Nanobody design against a Haladaptatus glycerol dehydratase reactivase subunit

A glutamate on a helix, with an aspartate beside it and methionines nearby, marks the site examined here. The target is a glycerol dehydratase reactivase beta/small subunit family protein from an unclassified Haladaptatus, possibly one domain of it, and the binder is a nanobody. Every structure and every effect on binding comes from computation, not experiment.

Target sequence: MSNTVPSLRPQILVYHHGGRCDVLDFVEYGIEEEGVPWQVERIPRDELLMVANMAAEDSRLGIGIAIGDGNPSRIVLQHERMPEEQPIFDLSSPTTTQARLLGANSARLAKRTPLKRIRE

Starting nanobody: QVQLQESGGGLVQAGGSLRLSCAASGRTFIIRAMGWFRQAPGKEREFVTAIRRSYGYKNYADSVKGRFTISRDNAKNTAYLQMNSLKPEDTAVYYCAGAYKGILKTPEAADYWGQGTQVTVSS

Here is the predicted structure of the unmutated complex.
Amino acid sequence: MSNTVPSLRPQILVYHHGGRCDVLDFVEYGIEEEGVPWQVERIPRDELLMVANMAAEDSRLGIGIAIGDGNPSRIVLQHERMPEEQPIFDLSSPTTTQARLLGANSARLAKRTPLKRIRE
Amino acid sequence: QVQLQESGGGLVQAGGSLRLSCAASGRTFIIRAMGWFRQAPGKEREFVTAIRRSYGYKNYADSVKGRFTISRDNAKNTAYLQMNSLKPEDTAVYYCAGAYKGILKTPEAADYWGQGTQVTVSS
């Protein structure tokens, strides 16, 4: 696959552990609805706080998402300026609605618009 | 501003070893990945290996896995490339590269380049 290297384009980076799943799909829907470019890569590592921080560091927008498809599933939204231990969002067993909102918020963070509340 | 200076190149017999160094100077804190690329005559510059500053994660091109090892000395702002079991096809000019972001897998991802050091592996 000859996709462009993520560090060359301003994109949100989404790193996911396993195969495609509903959580990943709905994260992508949320980002797309807000009109910010993103790229998905498979990074099969379980340390999701670390993976999210790496995605943020790799992103020219400074914004990374890590998705774990284990049991429980988990998604983490991170900005490169935040400490690894203090992600913007860290959702355990997210619903598809929560995943979509997290995706939208990643794009809103890039645009500096108000974030949507994610209800538990 | 970051300047990168390679050293340690030379002539070595096949099966031998060589260690390259890349010293970074200037605003080195902005560099999140350092690595090595190489260019043989008539070929394009290709990725060899990189190490990210955070977590110390390393990536290697398939052609060098098991034979080359990248490391870094944070106190000296220096990356090292230990090359073992050298083959004639490893002959190339080796370039140190640095990147602002944590990924360095293609020449286009590099923000800074060294001047290159020649490695020649004789049969």

Numbering runs sequentially along each chain and follows no antibody scheme. At the start, the nanobody's CDR2 loop lies against the target helix carrying M54, E57 and D58. CDR3 reaches the end of that helix and the target's N-terminal loop, while R32 in CDR1 pairs with target E80. Each mutant is compared with the working design, the best so far, and every change is in the nanobody.

1. With S54T, the modelled interface deteriorates. S54 in CDR2 donates a hydrogen bond to target E57. Threonine keeps the hydroxyl and adds a methyl group, yet this mutant has no reliable placement on the target. The contacts do not explain why, and the change is set aside.

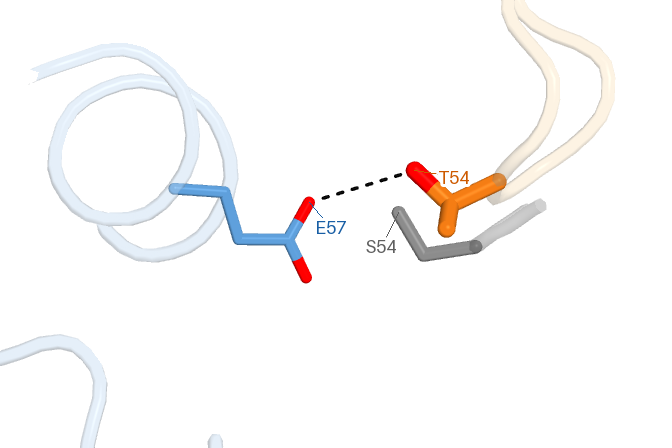
S54T near target E57, with the old side chain in gray, the new one in orange and target residues in blue. Dashes in these pictures mark polar contacts in a single prediction; only those that persist from model to model count as bonds in the text.

2. T106L leaves the modelled interface essentially unchanged. This CDR3 position rests against target V5 whether it holds threonine or leucine. The larger hydrophobic side chain finds no new partner, which may be why it brings no benefit. T106 stays.

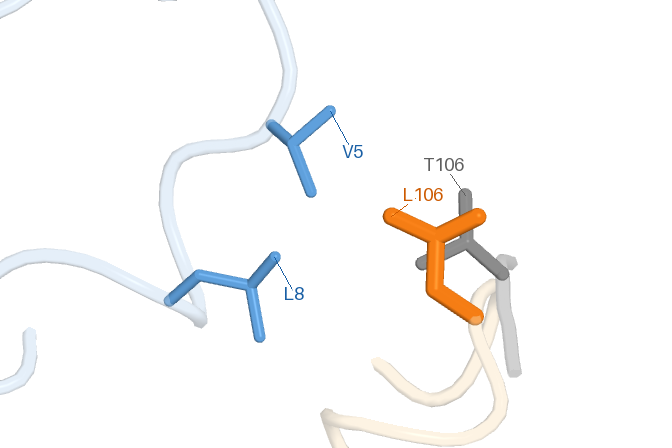
T106L with target V5 and L8.

3. S54R/Y55M/K101P makes the modelled interface deteriorate sharply, leaving no dependable pose. Besides the S54 hydrogen bond, it removes Y55, which lies against target M50, M54 and E84 and hydrogen-bonds to N53 and E84. It also removes K101 in CDR3, which forms a salt bridge with target E80 and hydrogen-bonds to the backbone of E57 and S59. Methionine lacks tyrosine's hydroxyl and proline lacks lysine's amine, but the blame cannot be divided.

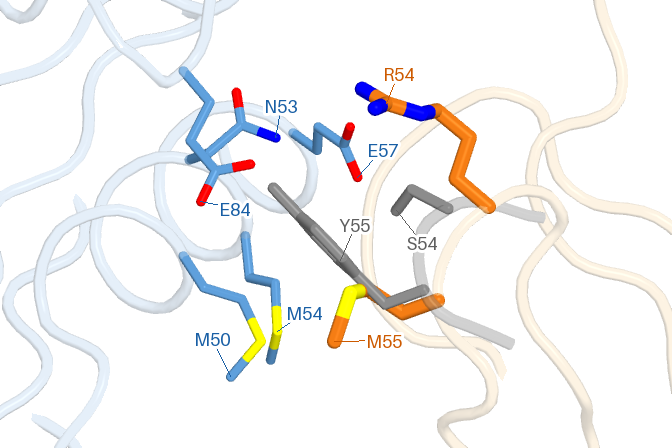
S54R and Y55M laid onto the earlier pose, with target M50, N53, M54, E57 and E84.

4. For Y57R/I103D/A109K, the modelled interface deteriorates severely, and the nanobody's position becomes uncertain. In the working design, Y57 of CDR2 leans on target R45 and M54, I103 of CDR3 lies against target S7 and D58, and A109 only grazes the target. Arginine near R45 and aspartate near D58 would each bring like charges together, a plausible but unisolated cause.

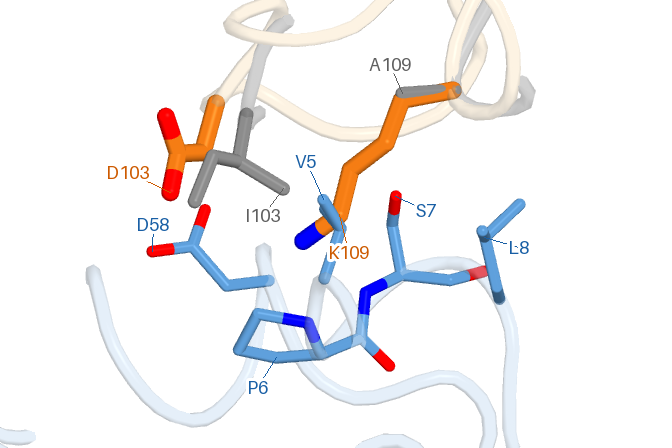
I103D and A109K laid onto the earlier pose, with target V5, P6, S7, L8 and D58.

5. D111E improves the modelled interface. D111 in CDR3 hardly reaches target R60, whereas glutamate, longer by a methylene, forms a salt bridge with it and rests against target L8. The extra reach probably helps, though other contacts shift too. Nanobody R32 gains a hydrogen bond to the target's E57 backbone, G102 gains one between its backbone and that of target D58, and Y57 meets target I43. I103 stops packing against target S7 and D58, and T106 leaves V5. This mutant becomes the working design.

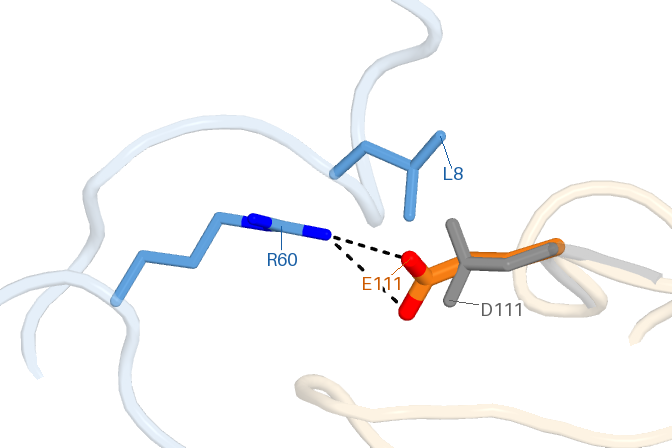
D111E with target L8 and R60, the old binder laid onto the new pose.

6. The modelled interface deteriorates with R32N/R52N/E111D. N32 keeps the hydrogen bond to the target's E57 backbone. R52 in CDR2 forms salt bridges with target E57 and D58, but neutral N52 offers just a hydrogen bond to D58 while staying against M54. D111 still pairs with target R60 but loses L8, and K101 no longer packs against target S59. The lost charge pairing and the shorter acid are both reasonable suspects, and the working design stands.

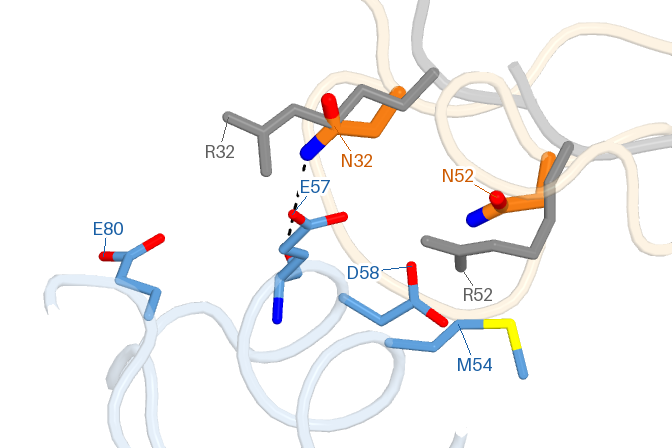
R52N and R32N with target M54, E57, D58 and E80.

7. K101Q/G102H/E108L causes the modelled interface to deteriorate greatly, with no trustworthy pose. Glutamine cannot reproduce the K101 salt bridge with target E80. Histidine adds bulk where G102 brings its backbone right up to target D58, and leucine replaces an E108 that rests on target V5. Lost charge or a crowded CDR3 could each account for the result.

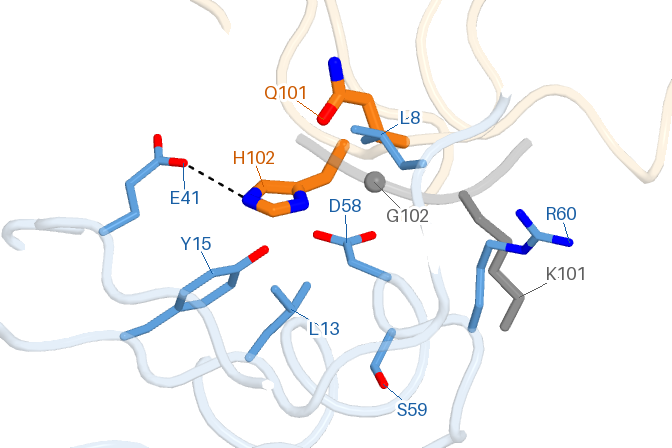
K101Q and G102H with target L8, L13, Y15, E41, D58, S59 and R60.

8. Under Y55T/K101N/I103A, the modelled interface deteriorates heavily, and no convincing complex emerges. Every replacement is shorter than the original. Threonine is unlikely to cover the target methionines as Y55 does, and asparagine lacks the reach and charge of K101. Alanine removes most of I103, which now sits against Y15 and E41 on the target's strands. Their separate contributions are unknown.

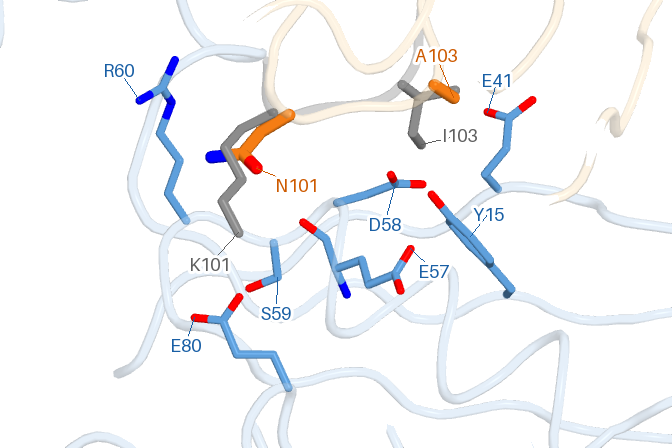
K101N and I103A laid onto the earlier pose, with target Y15, E41, E57, D58, S59, R60 and E80.

9. S54T, now in the design carrying E111, leaves the modelled interface about the same. Threonine's hydroxyl bonds to target E57 just as serine's does. The contrast with mutant 1 suggests that the effect depends on the rest of the nanobody, or reflects uncertainty in the prediction. S54 is retained.

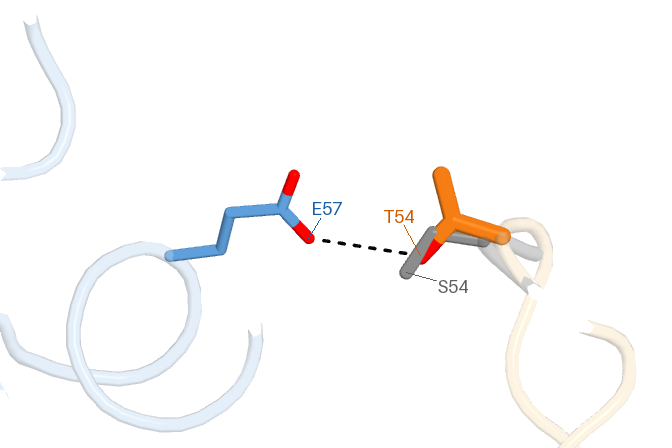
S54T beside target E57.

10. With R32N/S54T/A99I, the modelled interface improves. T54 keeps the hydrogen bond to target E57, while N32 gives up arginine's bond to that residue's backbone and only brushes it. A99 in CDR3 has no steady contact, and I99 just grazes target S7. K101 also stops packing against target S59. These contacts do not explain the gain. Since S54T alone is neutral in this background, the other changes or the combination presumably matter, and all three enter the working design.

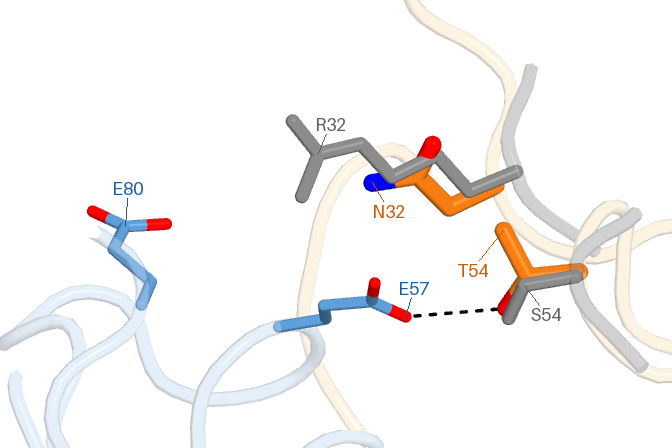
R32N and S54T with target E57 and E80.

11. A110L makes the modelled interface deteriorate. This CDR3 position has only glancing contact either way, with target S7 as alanine and P6 as leucine. Its neighbour A109, however, loses a backbone hydrogen bond to target S7. The larger side chain may nudge the loop out of place, so A110 stays.

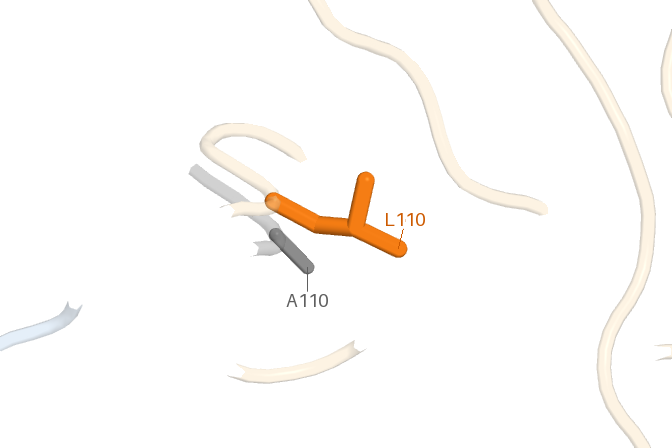
A110L, with no target residue close enough to be drawn.

12. The modelled interface deteriorates markedly with I30L/R52Q/R53L. Nanobody positions 30 and 53 make no steady target contact before or after. Q52 still lies against target M54 but loses arginine's salt bridges with E57 and D58. Nearby, Y55 gains packing against target E57 and loses its hydrogen bond to E84. As in mutant 6, removing the charge at 52 is a likely cause, though the other changes could affect loop shape.

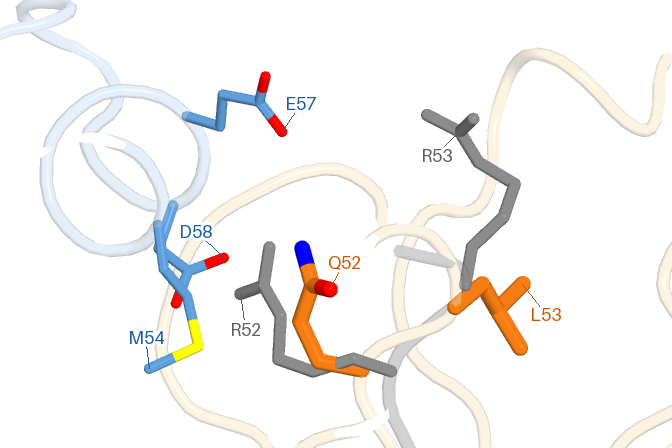
R52Q and R53L with target M54, E57 and D58.

13. For Y55N/K101Y/I103R, the modelled interface deteriorates drastically, and the pose cannot be established. Asparagine can hydrogen-bond but has no ring to lay on target M50 and M54. Tyrosine at 101 cannot supply the positive charge that pairs with target E80. Arginine at 103 brings charge to a partly hydrophobic patch, where isoleucine touches target L13, Y15 and E41. Any of these could contribute.

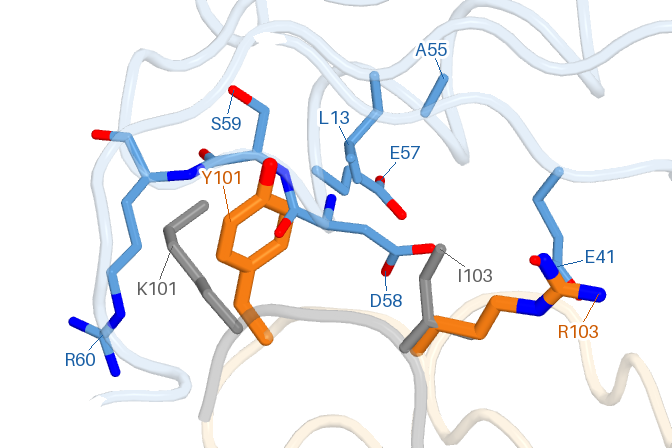
K101Y and I103R laid onto the earlier pose, with target L13, E41, A55, E57, D58, S59 and R60.

14. Y55S/Y57V/Y100F leads the modelled interface to deteriorate steeply, with no credible placement. CDR2 loses the Y55 ring from target M50 and M54, and the Y57 ring from target I43, R45 and M54. Serine and valine are probably too small to cover that surface. Y100 in CDR3 only skims target R60, so its hydroxyl seems a lesser loss, though it is not tested alone.

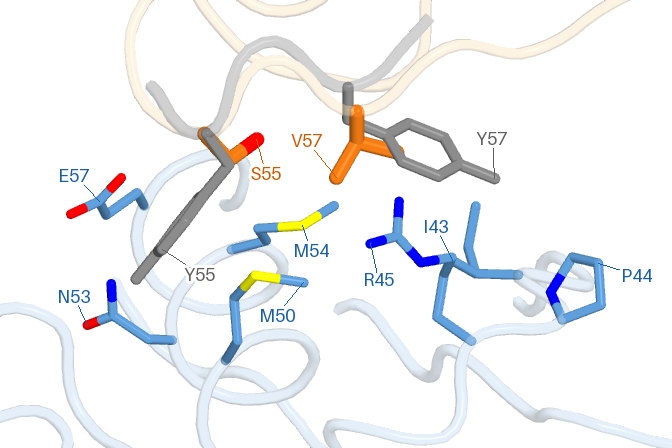
Y57V and Y55S with target I43, P44, R45, M50, N53, M54 and E57.

15. With R52Q/Y55D/A110P, the modelled interface deteriorates badly, and the binding arrangement is unresolved. Glutamine removes the charge facing target E57 and D58, while aspartate puts a negative charge where Y55 hydrogen-bonds to target E84. Together they probably suit this acidic surface poorly. Proline may also constrain CDR3 where A110 grazes target S7.

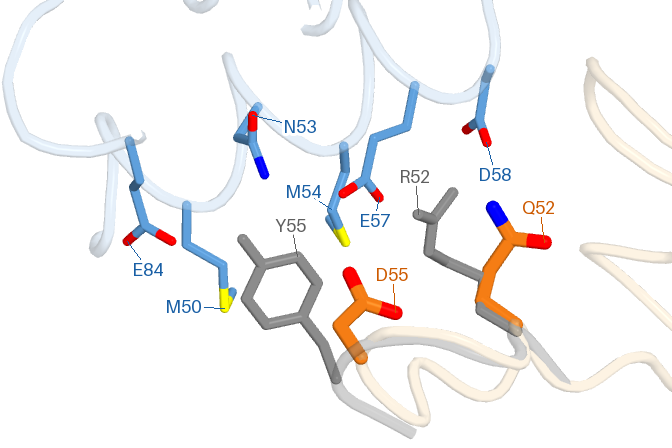
Y55D and R52Q laid onto the earlier pose, with target M50, N53, M54, E57, D58 and E84.

16. T54Y/P107H/E108Y makes the modelled interface deteriorate substantially. Y54 loses threonine's hydrogen bond to target E57 and scarcely touches it, perhaps because its hydroxyl sits too far from the backbone. Position 107 has no steady contact as either residue, and Y108 rests on target V5 as glutamate does. The lost bond is the visible difference, although replacing proline could also loosen CDR3.

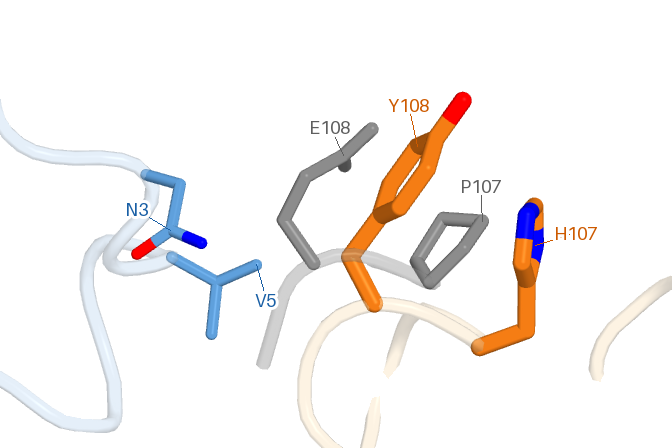
E108Y and P107H with target N3 and V5.

The best design overall is mutant 10, which carries R32N/S54T/A99I/D111E relative to the start. Its modelled interface is greatly improved over the starting one, and the predicted complex has moderate confidence.

Final nanobody: QVQLQESGGGLVQAGGSLRLSCAASGRTFIINAMGWFRQAPGKEREFVTAIRRTYGYKNYADSVKGRFTISRDNAKNTAYLQMNSLKPEDTAVYYCAGIYKGILKTPEAAEYWGQGTQVTVSS

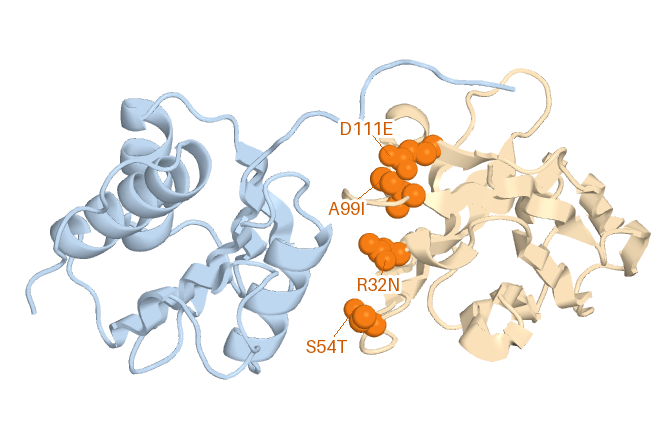
The final complex, with the target pale blue, the nanobody pale orange and side chains that differ from the start as orange spheres.

The predictions favor a binder that meets the target's acidic helix with positive charge and covers its methionines with aromatic rings. In CDR2, that means R52 for target E57 and D58, a small hydroxyl side chain at 54 for E57, and tyrosines at 55 and 57 around target M54, with Y55 also bonding to target N53 and E84.

In CDR3, they favor K101 for target E80 and the backbone at the helix end, glycine at 102 close to target D58, and hydrophobic I103 against target L13 and Y15. K105 pairs with target E41. Position 111 does better with glutamate than aspartate, reaching both target R60 and L8, while a small residue at 110 appears to preserve the A109 backbone bond to target S7.

The predictions disfavor neutralizing R52 or K101, replacing the CDR2 tyrosines, charging position 103, and adding bulk at 102 or 110 or a large side chain at 54. Most of these warnings rest on combined changes, so the evidence for individual positions is firmest at 110 and 111.